Redesigning a nanobody loop by loop against an archaeal single-stranded DNA-binding protein

The target is a single-stranded DNA-binding protein from Euryarchaeota, possibly only one domain of it. Proteins of this family coat and protect exposed single strands of DNA. The binder is a nanobody, a single antibody domain that recognizes its partner mainly through three loops, CDR1, CDR2 and CDR3. No laboratory binding data stand behind what follows: the structures and the outcomes alike are computed predictions.

Target sequence: MTLQKLSLADCIRNLKEGINDFYVEVEVLNVERRMITSKGNIFVRALIKEGDTIATLVVWSSVKNTKNIEVIERNPARIRIIRPIKPSEWGTKDYNVDIWAHENITKIEEI

Starting nanobody: QVQLVESGGGSVQAGGSLRLSCAASGSTSSIRAMGWFRQAPGKEREGVAALYIPVGITYYANSVKGRFTVSLDNAKNTVYLQMNSLKPEDTALYYCAAKVGGYLTASDPSSYNYWGQGTQVTVSA

The predicted pose of the binder on its target:
């Protein structure tokens, strides 16, 4: 692994537009039932935790690429989120989304 | 847009119990978490307990685990801190805090958006 590991809090504070070349390891506390948009995109919202920091992760995928969705829907205890994405102010009115994982940028691994 | 009012503080002998209440009003549906902090004279404000809503995940400082319990009454928009087996070291001004949106670091005062006025707890030896 050549990327820098950040804490969950530092990850969120350092998320930038574009590519974020770091990773975080977190507990998964709650995985909500998937939502499918009218355009066929799949969203899964999960609560994640590291120490006393709790945040909201949204895993977003198209129907054709669901690798990250499949990992999160197994209700894993712990995951690694590689190259997380800053939530788009455009794509969300949900003030509770702190980290996105996108099908072609982010990799989610069970650990 | 969220107002918090603490009550239930007072004086008690060591080993005793108190229950603090924090009533929330205003835009309460937006609250993601509620927490309790305390500050003794000359010390920094420290996180005591917190409850992450709606899933009910709790946080406790190590110094209070097993003695303090945070709970929520949704119908009254009120969070409680049950404090048992009180020690003189628990003497402090206790504050209620609320988090609206964003991530939470439960022990970090800067994570919270709204604060109550505080209620004094004094534990005598």
């Amino acid at each position: 692994m050549t990327l820098q590991k950040l804490s969950l809090a530092d990850c969120i504070r350092n998320l930038k537009e574009g590519i974020n070349d770091f990773y975080v390891e977190v507990e998964v506390l709650n995985v909500e039932r998937r939502m499918i948009t009218s355009k066929g995109n799949i969203f899964v919202r999960a609560l994640i935790k590291e120490g006393d920091t709790i945040a909201t992760l949204v895993v977003w995928s198209s129907v054709k690429n669901t690798k990250n969705i499949e990992v999160i829907e197994r209700n894993p205890a712990r995951i690694r989120i590689i190259r997380p994405i800053k939530p788009s102010e455009w794509g969300t009115k949900d003030y509770n989304v702190d980290i996105w994982a996108h099908e072609n940028i982010t990799k989610i691994e069970e650990i | 847009q969220v107002q918090l009012v603490e009550s239930g503080g007072g004086s008690v002998q060591a080993g005793g119990s108190l229950r603090l209440s924090c009533a929330a009003s205003g835009s309460t549906s937006s609250i993601r978490a509620m927490g309790w902090f305390r500050q003794a004279p000359g010390k920094e404000r420290e996180g005591v307990a917190a409850l992450y809503i709606p899933v009910g995940i709790t946080y406790y400082a190590n110094s209070v685990k097993g003695r303090f319990t945070v709970s929520l009454d949704n119908a009254k928009n009120t969070v409680y801190l049950q404090m048992n087996s009180l020690k003189p070291e628990d003497t402090a001004l206790y504050y209620c805090a609320a988090k609206v949106g964003g991530y939470l670091t439960a022990s970090d005062p800067s994570s919270y958006n709204y604060w109550g006025q505080g209620t004094q707890v004094t534990v005598s030896a």

Residues are numbered sequentially along each chain as shown, not by an antibody numbering scheme.

In the starting model, the nanobody sat on a patch built from a target helix (Ala9, Ile12, Arg13), neighboring strands (including Leu29, Leu47, Lys49, Thr53, Ile54 and Ala55) and loops carrying Asp52, Asn96 and Asp98. The binder's CDR3 did much of the work. Its Tyr103 lay against Ala9, Ile12, Thr53 and Ala55, with hydrogen bonds to Arg13 and, through its backbone, to Asp98. Next to it, Leu104 and Ala106 paired backbone to backbone with the target's Ile54 and Asp52, Thr105 hydrogen-bonded to Thr53, and Ser107 hydrogen-bonded to Asp52. From CDR2, Tyr52, Val55 and Ile57 covered the greasy strand residues Leu47, Ile54 and Leu29, while Tyr59 rested on Asp52. In CDR1, Arg32 reached Thr56 and Asn96.

Each variant below was compared with the running best, which at first was the starting design.

Variant 1. Two swaps came together: Tyr52 to Ser in CDR2 and Ser107 to Asn in CDR3. Tyr52 had lain against the target's Leu47 and Ile54, and Ser107 had hydrogen-bonded to Asp52 with both its backbone and its side chain. The pair scored far below the starting design in silico, which remained the running best. The model no longer placed either new residue reliably. A small, polar Ser probably covers Leu47 and Ile54 poorly, but the two swaps were not separated, so neither can be blamed alone.

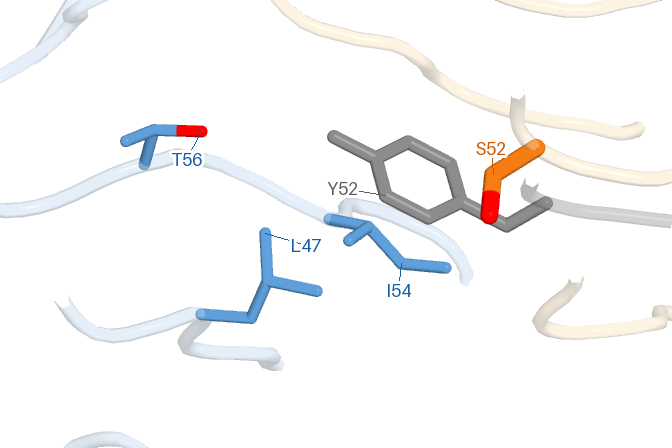
Tyr52 to Ser, with the old side chain in gray, the new one in orange, and the target's Leu47, Ile54 and Thr56 in blue. Throughout, dashed lines are the polar contacts of just the one model drawn; the text follows the consensus of the predictions, so the two can differ.

Variant 2. A single swap took Tyr103 to Gln, at the CDR3 position that rested on Ala9, Ile12, Thr53 and Ala55 and hydrogen-bonded to Arg13 and Asp98. It was predicted to be severely damaging, and the starting design stayed in place. No trustworthy position for Gln103 emerged. Gln can hydrogen-bond, but it has no aromatic ring to spread over the nonpolar Ala9, Ile12 and Ala55, which is a likely reason for the drop.

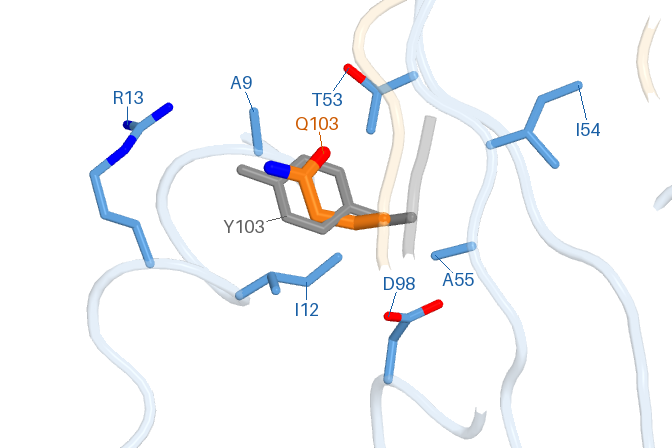
Tyr103 to Gln, shown with the target's Ala9, Ile12, Arg13, Thr53, Ile54, Ala55 and Asp98.

Variant 3. Here Tyr52 in CDR2 was changed alone, to Pro. The tyrosine's contacts were with the target's Leu47 and Ile54. The variant underperformed heavily in silico, and the running best did not change. The modelled interface around Pro52 was too uncertain to read. Pro is smaller than Tyr and has no aromatic ring, so it probably offers these two greasy residues much less cover.

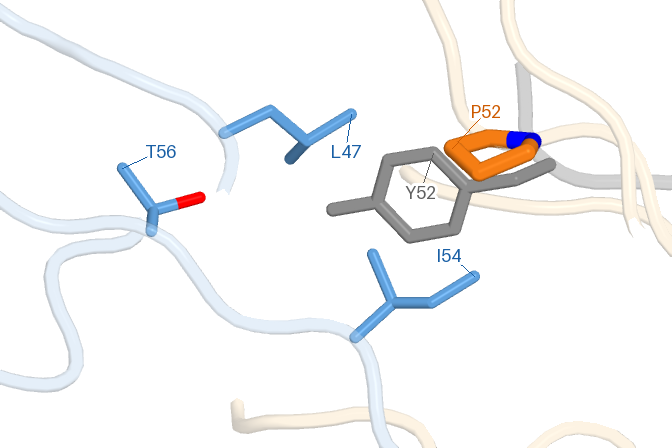
Tyr52 to Pro, beside the target's Leu47, Ile54 and Thr56.

Variant 4. Tyr59 in CDR2 became Arg, and Leu104 in CDR3 became Phe. Tyr59 had rested on the target's Asp52, while Leu104 had paired with Ile54 through the backbones of both residues. Predicted affinity was far lower, so the starting design was kept. Neither replacement could be located with confidence. On charge alone, Arg might have been expected to suit the negative Asp52; any such attraction was evidently not enough to rescue the pair. Which swap did the harm is unknown.

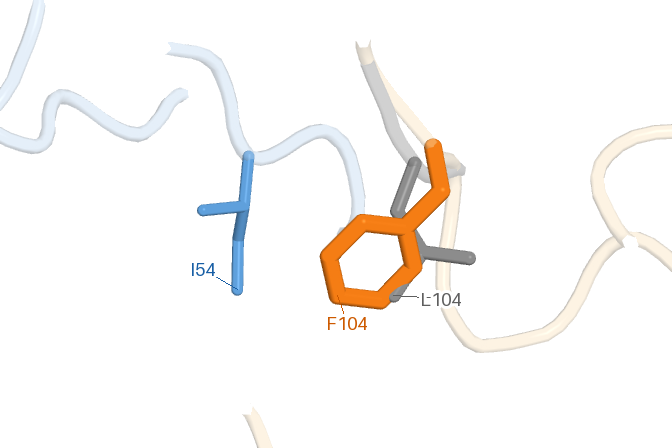
Leu104 to Phe, next to the target's Ile54.

Variant 5. This one paired Arg32 to Asn in CDR1 with Tyr52 to Val in CDR2. Arg32 had hydrogen-bonded to the target's Thr56 and lain against Asn96; Tyr52 had covered Leu47 and Ile54. The double swap was predicted to be strongly harmful, and the running best stood. The model gave no dependable arrangement for either residue. Both replacements are shorter than the originals, so lost reach is a plausible cause, though the two effects cannot be told apart.

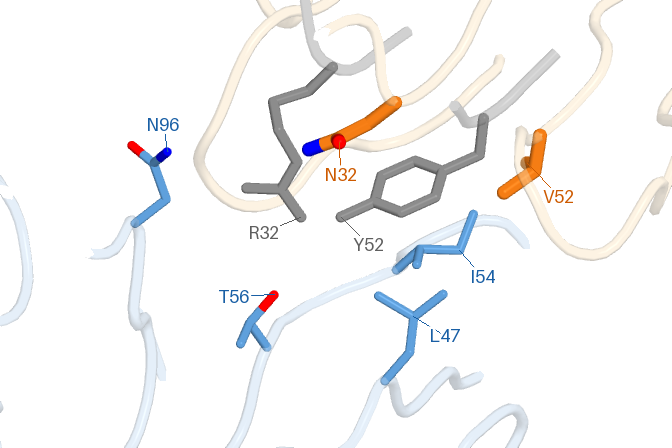
Tyr52 to Val and Arg32 to Asn, with the target's Leu47, Ile54, Thr56 and Asn96.

Variant 6. Thr105, in the middle of CDR3, was swapped for Tyr. The threonine had hydrogen-bonded to the target's Thr53. The result scored far below the running best in silico, so the starting design was still the one to beat. The new tyrosine had no settled place in the model. Tyr is much bulkier than Thr, and the likeliest explanation is that this spot has little room for it.

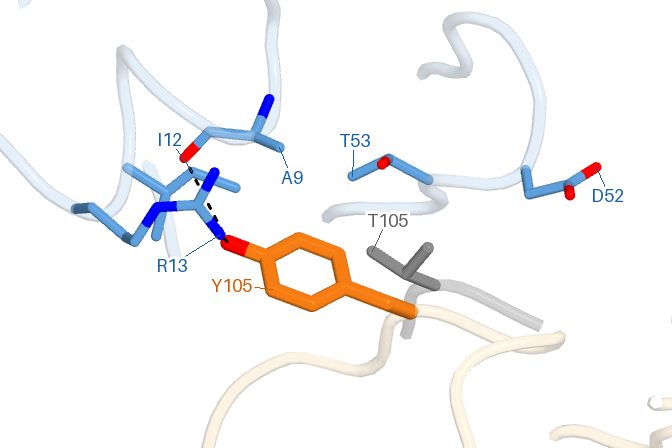
Thr105 to Tyr, among the target's Ala9, Ile12, Arg13, Asp52 and Thr53.

Variant 7. Two CDR3 swaps were combined: Lys99 to His and Leu104 to Val. Lys99 had made no lasting contact with the target, and Leu104 had held its backbone pairing with Ile54. The variant outperformed the starting design in silico and became the new running best. Val104 kept the pairing with Ile54, and His99, like the lysine, touched nothing steadily. Elsewhere, Tyr52 gained a side-chain hydrogen bond to the backbone of Asp52 but let go of Leu47, and Arg32 moved off Asn96. These mixed changes do not clearly explain the gain, nor show which swap supplied it.

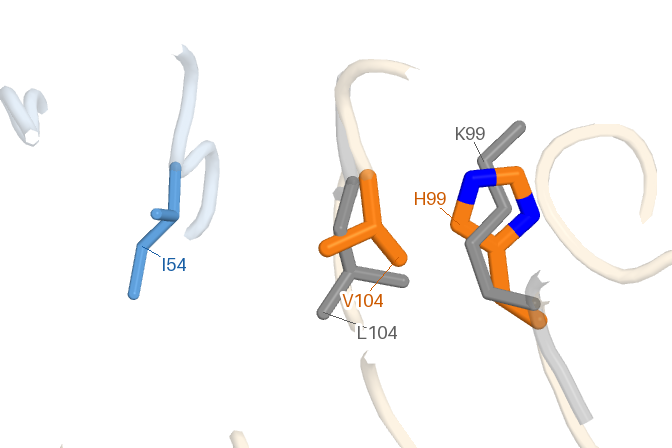
Leu104 to Val and Lys99 to His, near the target's Ile54.

Variant 8. Val104 was returned to Leu, while His99 stayed. The valine's contact was the backbone pairing with the target's Ile54. Predicted affinity was higher again, and this variant became the running best. The pairing with Ile54 persisted, yet Arg32 lost its hydrogen bond to Thr56, Tyr52 its bond to the backbone of Asp52, and Tyr103 its packing against Asp98. The contacts therefore leave the improvement unexplained. The comparison is still informative: the running best now differed from the starting design only by His99, so that swap is predicted to be helpful on its own.

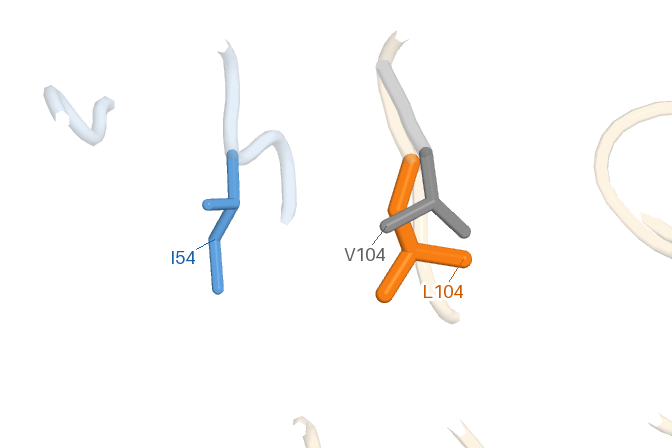
Val104 to Leu, beside the target's Ile54.

Variant 9. Leu104 was changed to Tyr and Ala106 to Arg, both in CDR3. Each original residue had paired backbone to backbone with the target, Leu104 with Ile54 and Ala106 with Asp52. The pair was predicted to be badly damaging, and the running best was kept. At first sight the new contacts look attractive: Tyr104 lay against Ile54, and Arg106 formed a salt bridge with Asp52. But Arg106 also sat near the target's Lys49, and two positive charges repel, which may be part of the cost. Ile57 came away from Lys49, Tyr59 from Asp52, and Ser107 lost its backbone hydrogen bond to Asp52.

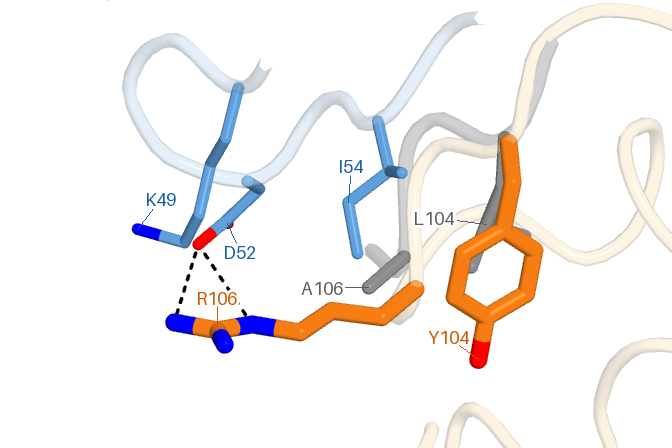
Leu104 to Tyr and Ala106 to Arg, with the target's Lys49, Asp52 and Ile54.

Variant 10. Neighboring CDR3 residues changed here, Gly102 to Asp and Tyr103 to Arg. Gly102 had made a backbone hydrogen bond to the target's Asn96. Tyr103 had rested on Ala9, Ile12, Thr53 and Ala55, with a backbone hydrogen bond to Asp98. In silico the variant fell far short, leaving the running best untouched. Neither new side chain had a believable placement. A charged, non-aromatic Arg is probably a poor stand-in for a ring beside Ala9, Ile12 and Ala55, though Asp102 may share the blame.

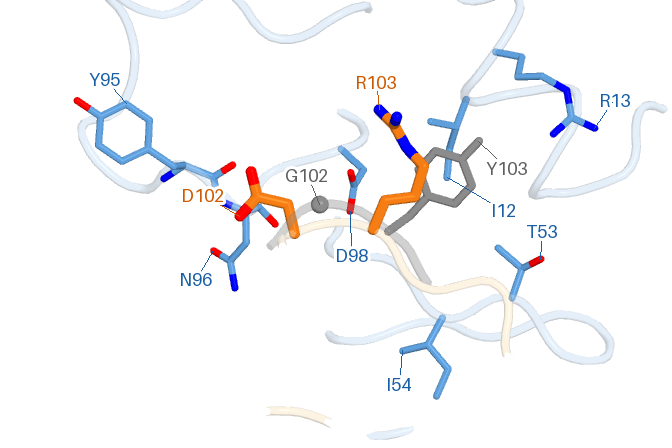
Tyr103 to Arg and Gly102 to Asp, around the target's Ile12, Arg13, Thr53, Ile54, Tyr95, Asn96 and Asp98.

Variant 11. Gly101 became Arg and Tyr103 became Glu. Gly101 had only grazed the target's Asn96, whereas Tyr103 held the same broad contacts as before. Predicted affinity dropped sharply, and the running best carried on. The model was unsure where either residue belonged. Glu could in principle attract the nearby Arg13, but it brings a charge and no ring to a largely nonpolar surface, a probable weakness. Arg101 was not tested apart from it.

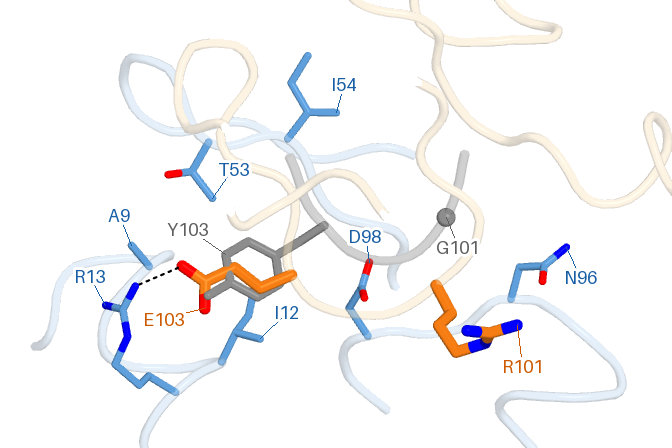
Tyr103 to Glu and Gly101 to Arg, with the target's Ala9, Ile12, Arg13, Thr53, Ile54, Asn96 and Asp98.

Variant 12. Tyr59 in CDR2 was swapped for Lys, and Gly102 in CDR3 for Ala. The tyrosine had rested on the target's Asp52, and the glycine's backbone had hydrogen-bonded to Asn96. This combination scored far below the running best in silico and was not carried forward. No reliable contacts could be assigned to Lys59 or Ala102. As with Arg at position 59, a positive charge facing Asp52 did not bring a predicted benefit, perhaps because the aromatic ring was lost; the effect of Ala102 remains open.

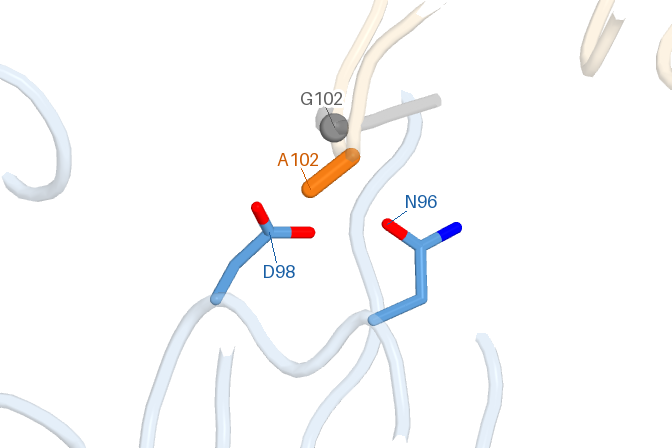
Gly102 to Ala, near the target's Asn96 and Asp98.

Variant 13. Tyr103 was changed alone, this time to Val. The tyrosine still covered Ala9, Ile12, Thr53 and Ala55 and hydrogen-bonded through its backbone to Asp98. The swap was predicted to be very harmful, so the running best held. Val103 kept Ala9 and Ile12 but lost the other contacts, and Gly102 lost its hydrogen bond to Asn96. Small new contacts from Arg32, Val55 and Thr105 did not make up for this. Val is nonpolar, so greasiness alone seems insufficient here; the size of the aromatic ring probably matters too.

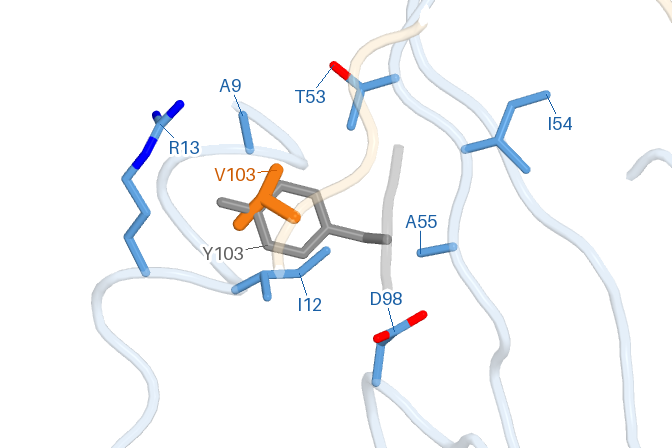
Tyr103 to Val, with the target's Ala9, Ile12, Arg13, Thr53, Ile54, Ala55 and Asp98.

Variant 14. Ile57 in CDR2 became Val, and Gly102 in CDR3 became Leu. Ile57 had lain against the target's Leu29 and Lys49, and Gly102 had kept its backbone hydrogen bond to Asn96. The double swap was predicted to be highly damaging, and the running best stayed. Neither residue could be placed with any certainty. Ile to Val trims very little, while Gly to Leu adds a whole bulky side chain, so the second looks the likelier culprit, but the pair does not prove it.

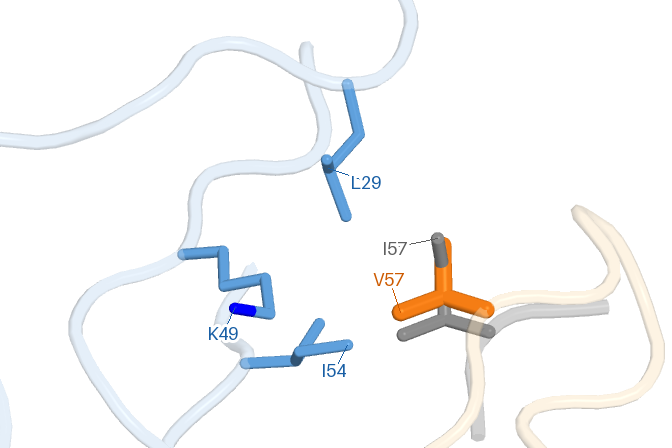
Ile57 to Val, beside the target's Leu29, Lys49 and Ile54.

Variant 15. Ile57 became Leu and Thr105 became Ile. Ile57 had covered Leu29 and Lys49, and Thr105 had hydrogen-bonded to the target's Thr53. The variant underperformed in silico, by a clear but not drastic margin, and was set aside. Leu57 moved from Leu29 to Ile54 while keeping Lys49. Ile105 lay against Ala9 and Thr53, but being nonpolar it could not replace the threonine's hydrogen bond, which may account for some of the loss.

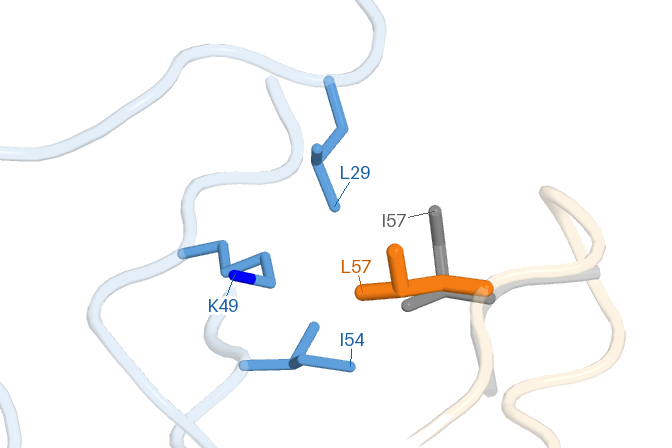
Ile57 to Leu, with the target's Leu29, Lys49 and Ile54.

Variant 16. Tyr52 in CDR2 was changed to Phe and Leu104 in CDR3 to Ile. Tyr52 had rested on the target's Ile54, and Leu104 had paired with that same residue through its backbone. Predicted affinity was far lower, and the running best was retained. Yet Phe52 still covered Ile54, and Ile104 kept its backbone pairing. The listed loss was Gly102's hydrogen bond to Asn96, which hardly seems enough to explain so large a drop.

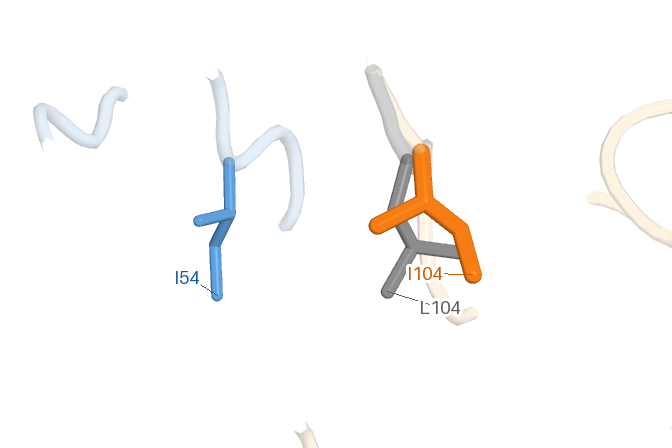
Leu104 to Ile, next to the target's Ile54.

Variant 17. Both swaps fell in CDR2: Ile57 to Val and Tyr59 to Phe. Ile57 had touched the target's Leu29 and Lys49, and Tyr59 had rested on Asp52. Together they were predicted to be advantageous, and this variant became the running best. Val57 gave up Leu29 for Ile54 and kept Lys49. Phe59 still lay on Asp52 and now reached Lys49 and Ile54 as well. Without the tyrosine's polar hydroxyl, Phe may be more at ease against the greasy Ile54, but the two swaps were not scored separately.

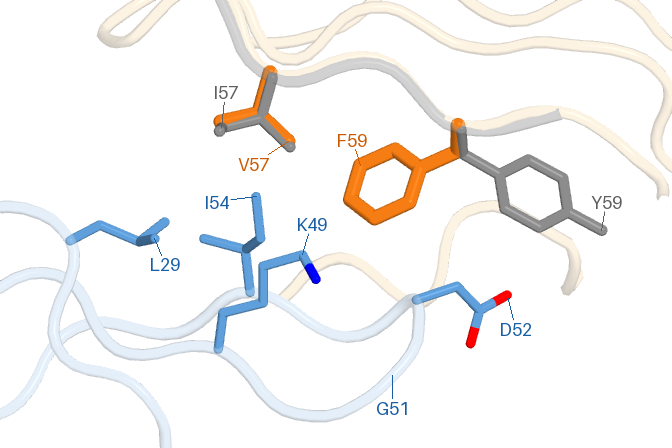
Ile57 to Val and Tyr59 to Phe, with the target's Leu29, Lys49, Gly51, Asp52 and Ile54.

Variant 18. Gly101 was swapped for Ser and Ala106 for Asn, both in CDR3. Gly101 had made only a glancing contact with the target's Asn96; Ala106 had paired with Asp52 through its backbone and rested against it. In silico the variant scored far below the running best, which was kept. This is surprising from the contacts alone: Asn106 added side-chain hydrogen bonds to Asp52, and Tyr103 regained one to Arg13. Nothing in the modelled interface explains the fall.

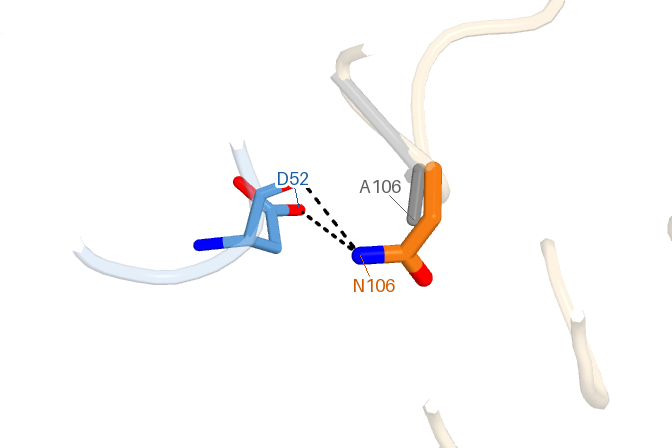
Ala106 to Asn, beside the target's Asp52.

Variant 19. Ala106 was changed alone, to Leu. Its contacts were the backbone pairing and packing with the target's Asp52. The swap scored below the running best, a plain loss rather than a collapse, and was not kept. Leu106 preserved the pairing and added contact with Ile54, and Thr105 touched Asp52. Meanwhile Phe59 came away from Lys49 and Ile54. The bulkier Leu may have crowded out Phe59, trading one nonpolar contact for another.

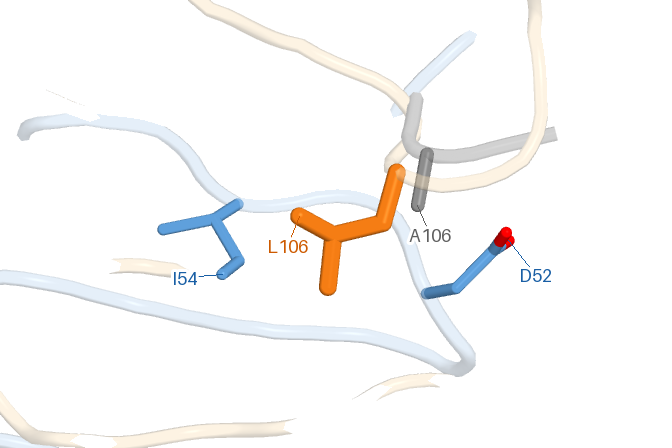
Ala106 to Leu, with the target's Asp52 and Ile54.

The overall best was therefore Variant 17, which is the starting design with Lys99 to His, Ile57 to Val and Tyr59 to Phe. It is predicted to score far above the start.

Final nanobody: QVQLVESGGGSVQAGGSLRLSCAASGSTSSIRAMGWFRQAPGKEREGVAALYIPVGVTFYANSVKGRFTVSLDNAKNTVYLQMNSLKPEDTALYYCAAHVGGYLTASDPSSYNYWGQGTQVTVSA

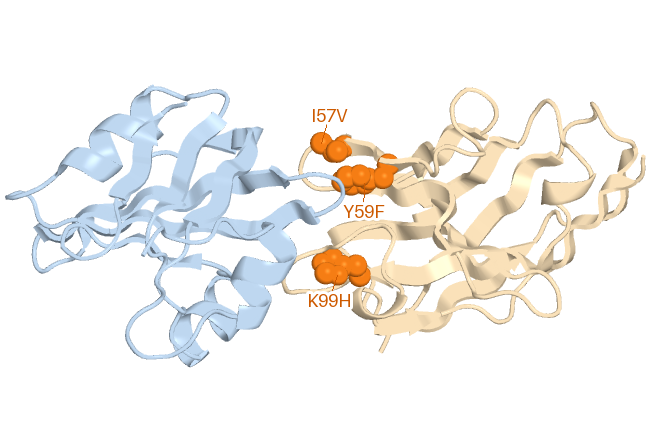
The whole final complex, with the target in pale blue, the binder in pale orange, and the swapped side chains Val57, Phe59 and His99 as orange spheres.

What does this target want from a binder? The predictions favor a large aromatic residue at CDR3 position 103, set against Ala9, Ile12, Thr53 and Ala55. Tyr is the one to keep: Gln and Val each failed badly alone, and Arg and Glu failed in pairs.

The rest of CDR3 is best left compact. Thr105 suits its place by Thr53; Tyr there was strongly harmful alone, and Ile was in a losing pair. Ala106 beside Asp52 is favored over Leu, and the pairs containing Arg or Asn also fell, even though both made extra polar contacts. Leu104 scored above Val in a direct comparison, while Phe, Tyr and Ile appeared only in losing pairs. Gly102, whose backbone meets Asn96, lost with Asp, Ala and Leu, always alongside another swap, so keeping Gly is prudent rather than proven. The same caution applies to Gly101 and Ser107.

In CDR2, Tyr52 is worth keeping over Leu47 and Ile54. Pro was damaging alone, and Ser, Val and Phe all came in losing pairs. Phe59 with Val57 is the favored combination near Lys49, Asp52 and Ile54, though their separate shares are unknown. Arg or Lys at 59 is better avoided, with the doubt that each was tested beside another swap. His99 is predicted to help without touching the target, a reminder that contacts do not tell the whole story.

The broader lesson is to cover the greasy strand and helix with well-fitted aromatic and nonpolar side chains, keep the CDR3 backbone pairing intact, and not assume that an added charge or hydrogen bond near Asp52 will raise predicted affinity.